The target is the ferredoxin component of 3-phenylpropionate/trans-cinnamate dioxygenase from Marinagarivorans.

Target sequence: MAFYALAKTNELTEGFKRSIKLPSIAVLIFVHENELYIIEDRCPHMDIPLVTGTLEASGDEGAIRCRAHGIAFNLATGKAEGMWADTLNCLNAFVPVYRDYTVGIDIDDADEDRE

Starting nanobody (numbered sequentially, not by an antibody scheme): QVQLQESGGGLVQAGGSLRLSCAASGSTSGIYYLGWYRQAPGKQRELVAHSFRGGNTDYADSVKGRFTISRDNAKNTVYLQMNSLKPEDTAVYYCNALARLSSGRYRLYWGQGTQVTVSS

Every structure and every effect on binding below was predicted by computer, not measured.

The first variant combined Y33→L in CDR1 with T57→V in CDR2, and it came out behind the starting design in the prediction. Y33 had rested against the target's helical T9, and the backbone of T57 had hydrogen-bonded to target Y101. The variant could not be placed reliably on the target. Since valine keeps the same backbone groups, the missing ring seemed the likelier cause, though neither mutation was tested alone.

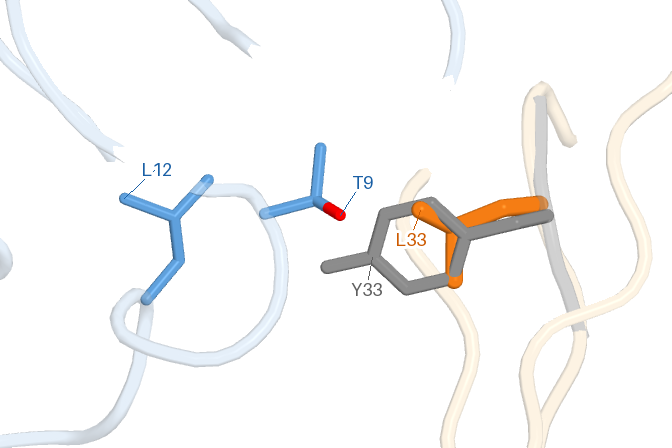
Y33→L beside target T9 and L12, with the old side chain gray, the new one orange and target residues blue. Dashes in these pictures mark polar contacts in a single prediction; the text goes by what most predictions agree on, which may be fewer bonds.

Y32→H in CDR1 together with Y106→F in CDR3 was predicted to strengthen binding. Histidine stayed against target Y98 but gave up the tyrosine's hydrogen bonds to target D100. F106 kept the backbone pairing with target L36 and the packing against P96 and Y98, suggesting that the hydroxyl was dispensable. Binder H50 also gained contact with target N10. These small shifts did not clearly explain the gain. Both mutations were carried forward as the running best.

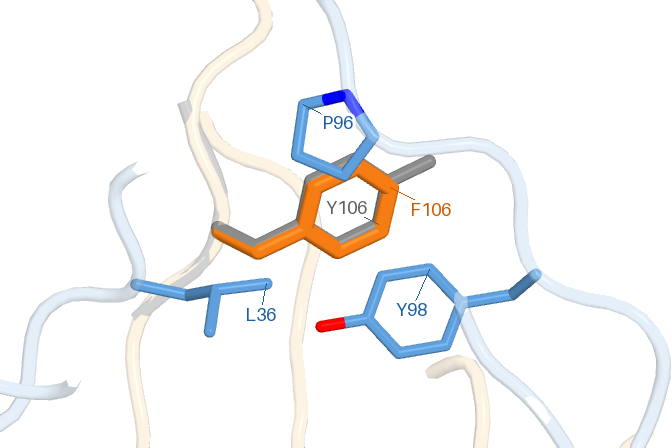
Y106→F with target L36, P96 and Y98.

Next came G54→D and D58→E, both in CDR2, which left the design behind the running best in the prediction. G54 had made no lasting contact, whereas aspartate put a negative charge near target D100. E58 traded packing on target Y101 for hydrogen bonds to T9 and N10. Binder F52 picked up target T9, and binder Y37 lost its hydrogen bond to the N10 backbone. Repulsion between the aspartates may have outweighed the new contacts.

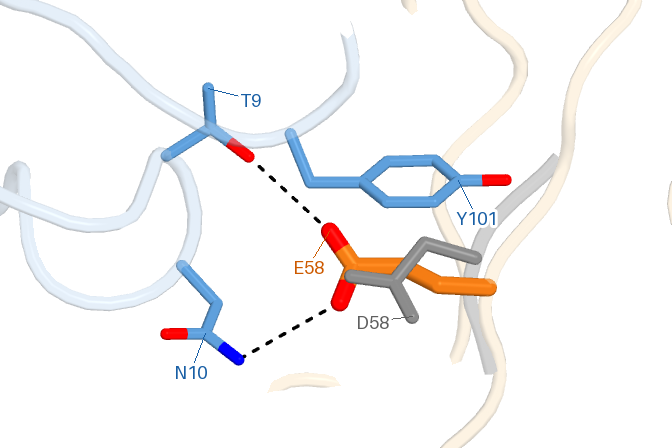
D58→E near target T9, N10 and Y101.

Changing the CDR3 arginines by R105→M and R107→Y was predicted to weaken binding greatly. Each had formed a salt bridge with target E35, and without them no dependable binding arrangement emerged. Methionine and tyrosine offer bulk but no positive charge, so the likely problem was the loss of charge pairing with this acidic strand residue.

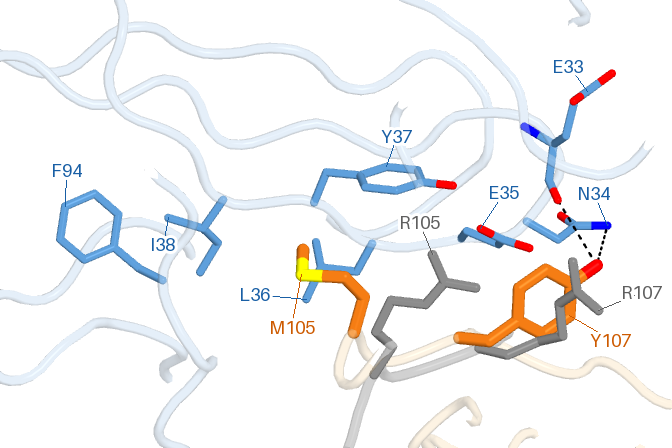
R105→M and R107→Y with the target stretch from E33 to I38, plus F94.

With T57→V and R107→I, the design fell far behind in the prediction. In the running best, T57 made its backbone hydrogen bond to target Y101 and R107 paired with target E35. The variant's position on the target was uncertain even though R105 remained. One arginine may not have been enough, but T57→V could also have contributed.

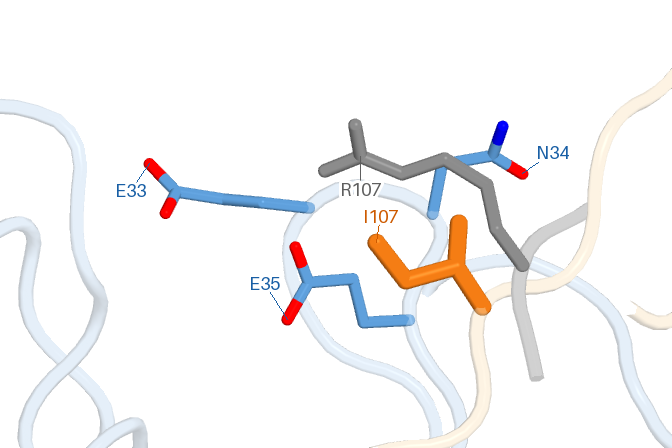
R107→I beside target E33, N34 and E35.

A large weakening of binding was also predicted for F106→V with R107→N. The F106 ring had lain against target P96 and Y98, next to the salt bridge from R107 to target E35. No trustworthy complex was available to show new contacts. Valine has less reach and asparagine no charge, so the pair plausibly undercut both the nonpolar and the ionic hold of CDR3.

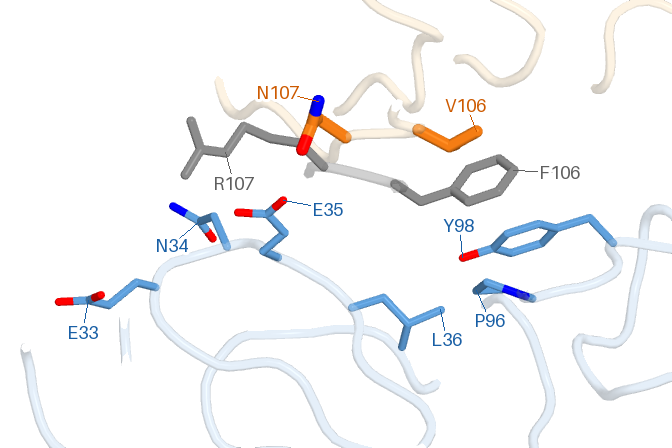
F106→V and R107→N overlaid on the earlier design's pose, near target E35, L36, P96 and Y98.

The variant carrying H50→Y in CDR2 and L98→F in CDR3 came out far behind in the prediction. Binder H50 had touched target N10, and binder L98 had sat against target Y98. Both replacements are larger, which made crowding a reasonable guess, but the modelled complex was too uncertain to confirm it.

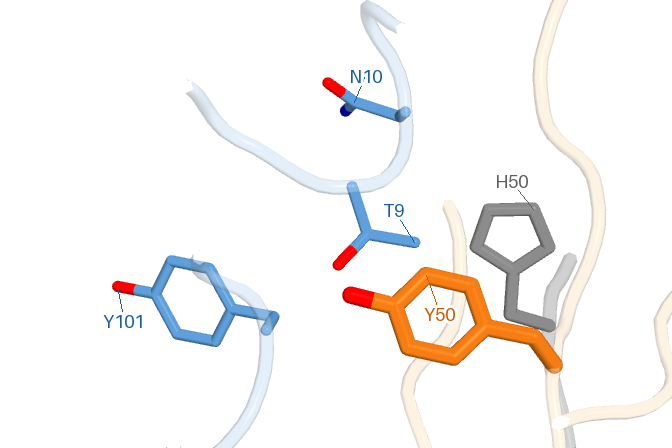
H50→Y with target T9, N10 and Y101.

Pairing D58→Y with L108→W in CDR3 was predicted to weaken binding sharply. D58 had leaned on target Y101. L108 had nestled among target L12, V31 and N34 while pairing its backbone with that of N34. The variant found no convincing placement. Tryptophan may have been too large for a spot that suited leucine, although the tyrosine's share remained unknown.

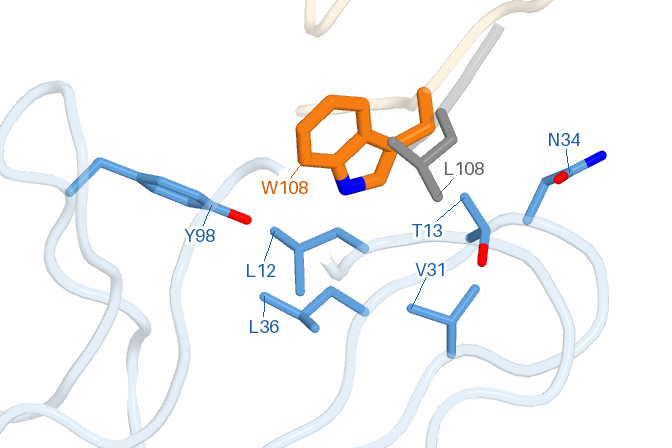
L108→W superimposed on the earlier design's pose, among target L12, T13, V31 and N34.

F52→D in CDR2 plus L98→A put the design far behind in the prediction. F52 had covered target D100 and Y101, while binder L98 had met the ring of target Y98. The new contacts could not be read with any confidence. Both mutations removed nonpolar surface, and the aspartate would presumably have brought a like charge close to target D100.

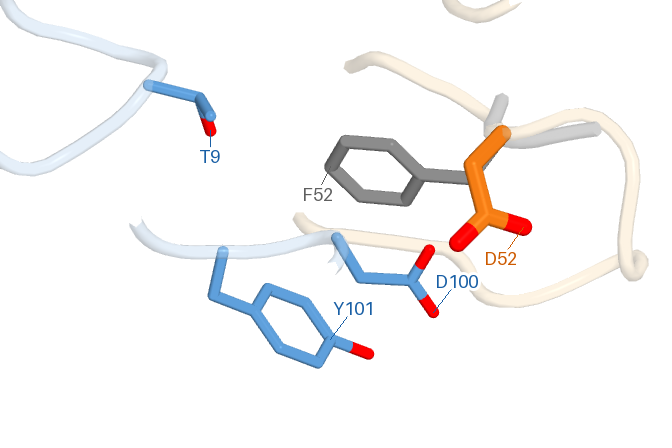
F52→D laid onto the earlier design's pose, beside target T9, D100 and Y101.

When H50→N was combined with D58→Y, predicted binding weakened greatly. The original residues had contacted target N10 and Y101 respectively, and the variant had no well-defined docking geometry. Both a larger and a smaller residue at position 50 had now fared poorly, so size alone was an incomplete explanation. D58→Y had also appeared in an earlier losing pair and might have been responsible here.

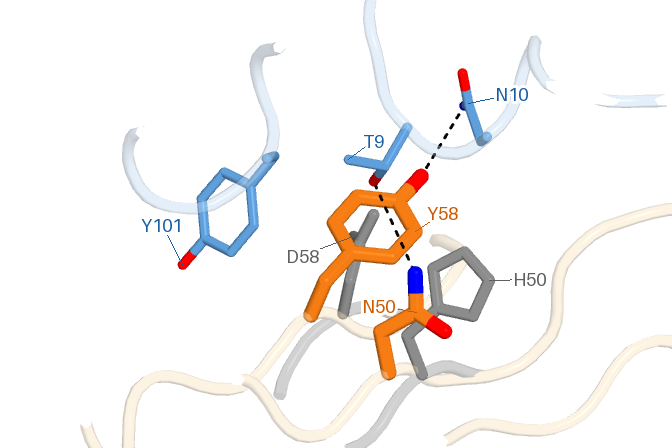
D58→Y and H50→N near target T9, N10 and Y101.

H32→L with D58→E came out far ahead in the prediction. L32 kept the packing against target Y98 and added a hydrogen bond to it through its own backbone. E58, one methylene longer than aspartate, reached target N10 for both packing and a hydrogen bond while still touching Y101. Elsewhere, binder Y33 gained a hydrogen bond to the target T9 backbone and contact with Y98, and F106 settled against target L36. Binder Y37 lost its hydrogen bond to the N10 backbone.

The spread of gains suggested a closer fit across all the CDRs. D58→E had lost earlier alongside G54→D, so it did not guarantee an improvement, and the credit here belonged to the pair. This variant became the running best.

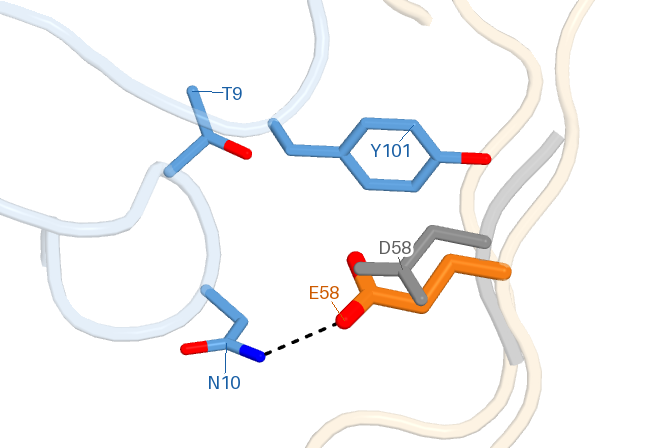
D58→E alongside target T9, N10 and Y101.

On that background, L32→I with R53→S in CDR2 was predicted to weaken binding substantially. Isoleucine still touched target Y98 but lacked the backbone hydrogen bond. R53 had only grazed Y98, and serine made no persistent contact. Binder Y33 came off Y98, F52 shifted from target D100 to Y98, and N56 lost its hydrogen bond to D100. Isoleucine branches closer to the backbone than leucine and may have disturbed CDR1, or R53 may have helped to shape CDR2.

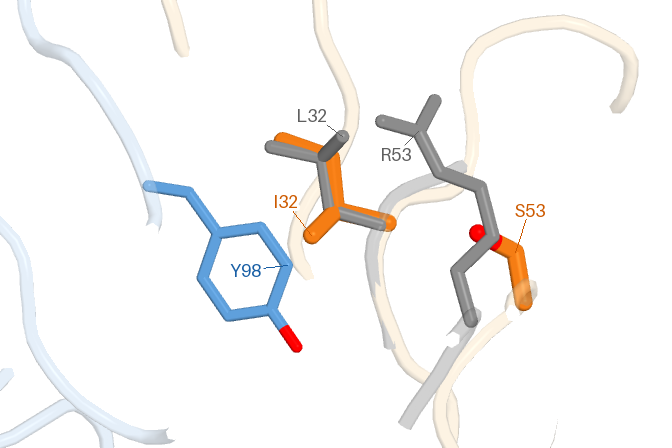
L32→I and R53→S with target Y98.

At the same positions, L32→F and R53→G finished far behind the running best in the prediction. This time the binder had no reliable placement, so the fate of the contacts with target Y98 was unclear. A rigid ring might not have fitted as leucine did, and glycine could have made CDR2 too flexible.

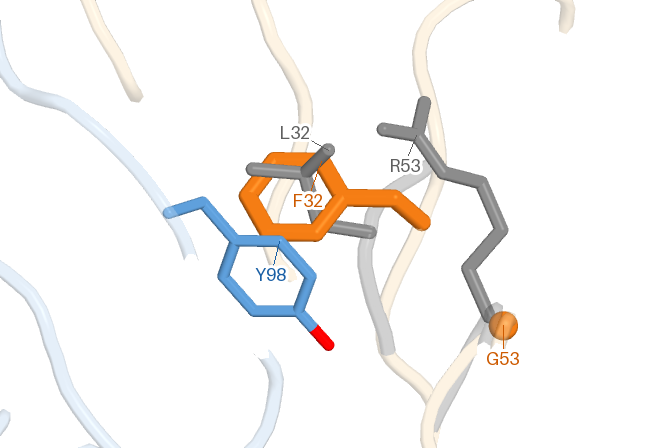
L32→F and R53→G overlaid on the earlier design's pose, next to target Y98.

The combination of L32→Y, which restored the starting residue, and E58→L was predicted to weaken binding by a wide margin. Tyrosine lay against target Y98 without the backbone hydrogen bond. L58 retained target Y101 but lost N10, as might be expected of a side chain unable to hydrogen-bond. Binder Y33 also lost its bond to target T9 and its contact with Y98, and F106 no longer packed against target L36. The contacts that had arrived with L32 and E58 were thus undone.

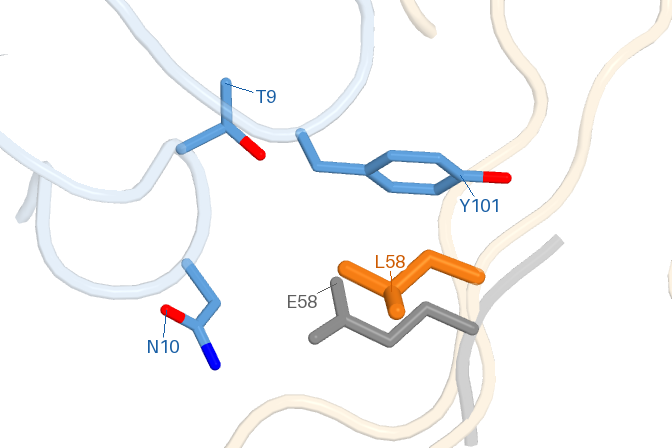
E58→L near target T9, N10 and Y101.

For Y33→L with F52→M, the prediction was far weaker binding. Y33 had spanned target T9 and Y98 and hydrogen-bonded to the T9 backbone, while F52 had lain over target D100 and Y101. No credible complex emerged. Both replacements are hydrophobic, suggesting that a flat ring or the tyrosine hydroxyl mattered at one or both sites.

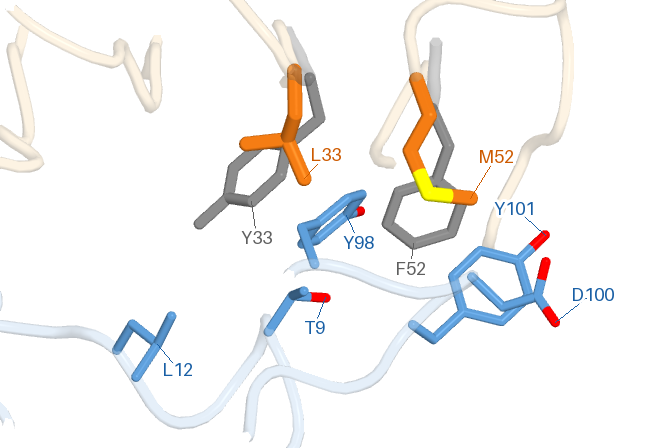
F52→M and Y33→L with target T9, L12, Y98, D100 and Y101.

R53→Y together with F106→V landed far behind in the prediction. Y53 found no steady partner, where arginine had just brushed target Y98. V106 preserved the backbone pairing with target L36 and the packing on L36 and P96, but no longer reached Y98 or V103. Binder L32 lost its hydrogen bond to Y98, and L108 came away from target L12. New contacts from F52 to target T9 and Y98, and from binder R100 to the P96 backbone, did not compensate. Valine was probably too short for this hydrophobic patch, though the change at 53 could not be excluded.

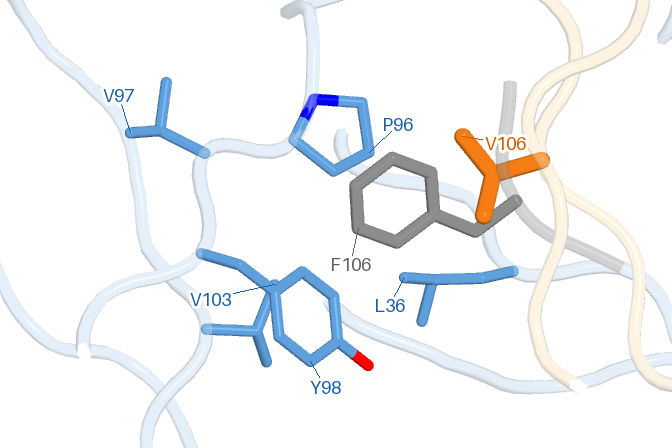
F106→V among target L36, P96, V97, Y98 and V103.

Introducing R105→W and L108→H into CDR3 was predicted to weaken binding severely. R105 had rested on target E35 and formed a salt bridge with it, and L108 had occupied the site formed by target L12, V31 and N34. The variant's binding geometry was unresolved. It removed a charge beside an acid and put a polar ring at a largely nonpolar site, either of which could have accounted for the result.

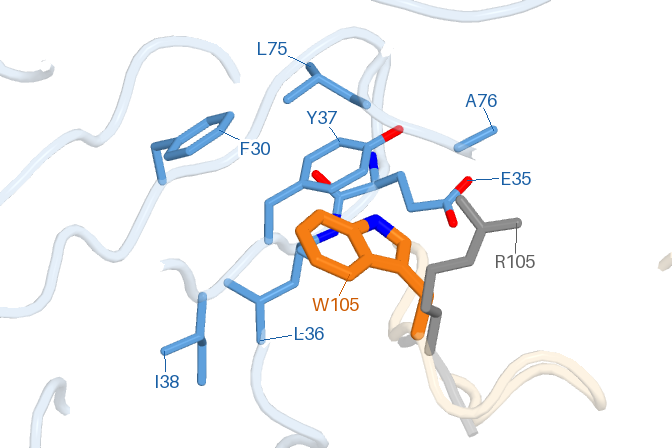
R105→W laid onto the earlier design's pose, near target E35, L36, Y37, L75 and A76.

The best design overall was the one produced by H32→L and D58→E. It differed from the start by Y32→L, D58→E and Y106→F, and it came out far ahead of the start in the prediction, with a confidently modelled interface.

Final sequence: QVQLQESGGGLVQAGGSLRLSCAASGSTSGILYLGWYRQAPGKQRELVAHSFRGGNTEYADSVKGRFTISRDNAKNTVYLQMNSLKPEDTAVYYCNALARLSSGRFRLYWGQGTQVTVSS

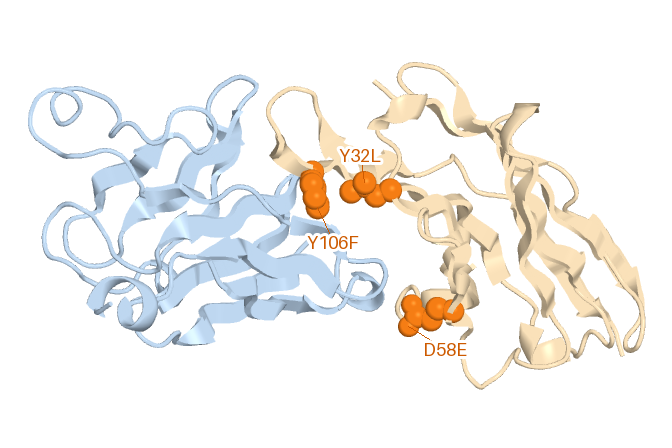
The whole final complex, with the target pale blue, the binder pale orange and the side chains that differ from the start as orange spheres.

Because mutations always came in pairs, the preferences at single positions are inferences. In CDR3, the predictions favored alternating positive and hydrophobic residues: R105 and R107 facing target E35, an aromatic F106 across target L36, P96, Y98 and V103, and a medium-sized aliphatic L108 against target L12 and V31. Backbone hydrogen bonds to target L36 and N34 aligned this stretch. Target Y98 was a hub for nonpolar packing, best served by binder L32, Y33, L98 and F106.

On the CDR2 side, the predictions favored a ring at 52 over target D100 and Y101, supported by hydrogen bonds from N56 and the T57 backbone, and a glutamate at 58 long enough to touch both N10 and Y101. Binder H50 and framework L47 also met target N10, while framework Y37 and W110 rested on target T13.

The predictions argued against removing the CDR3 arginines that face E35, placing acids near target D100, or replacing the rings at 33, 52 and 106 with nonaromatic side chains. They also disfavored variants with a bulky or polar ring at 108, isoleucine or a large aromatic instead of leucine at 32, or tyrosine or leucine at 58. Even R53, which hardly contacted the target, was never replaced in a variant that came out ahead.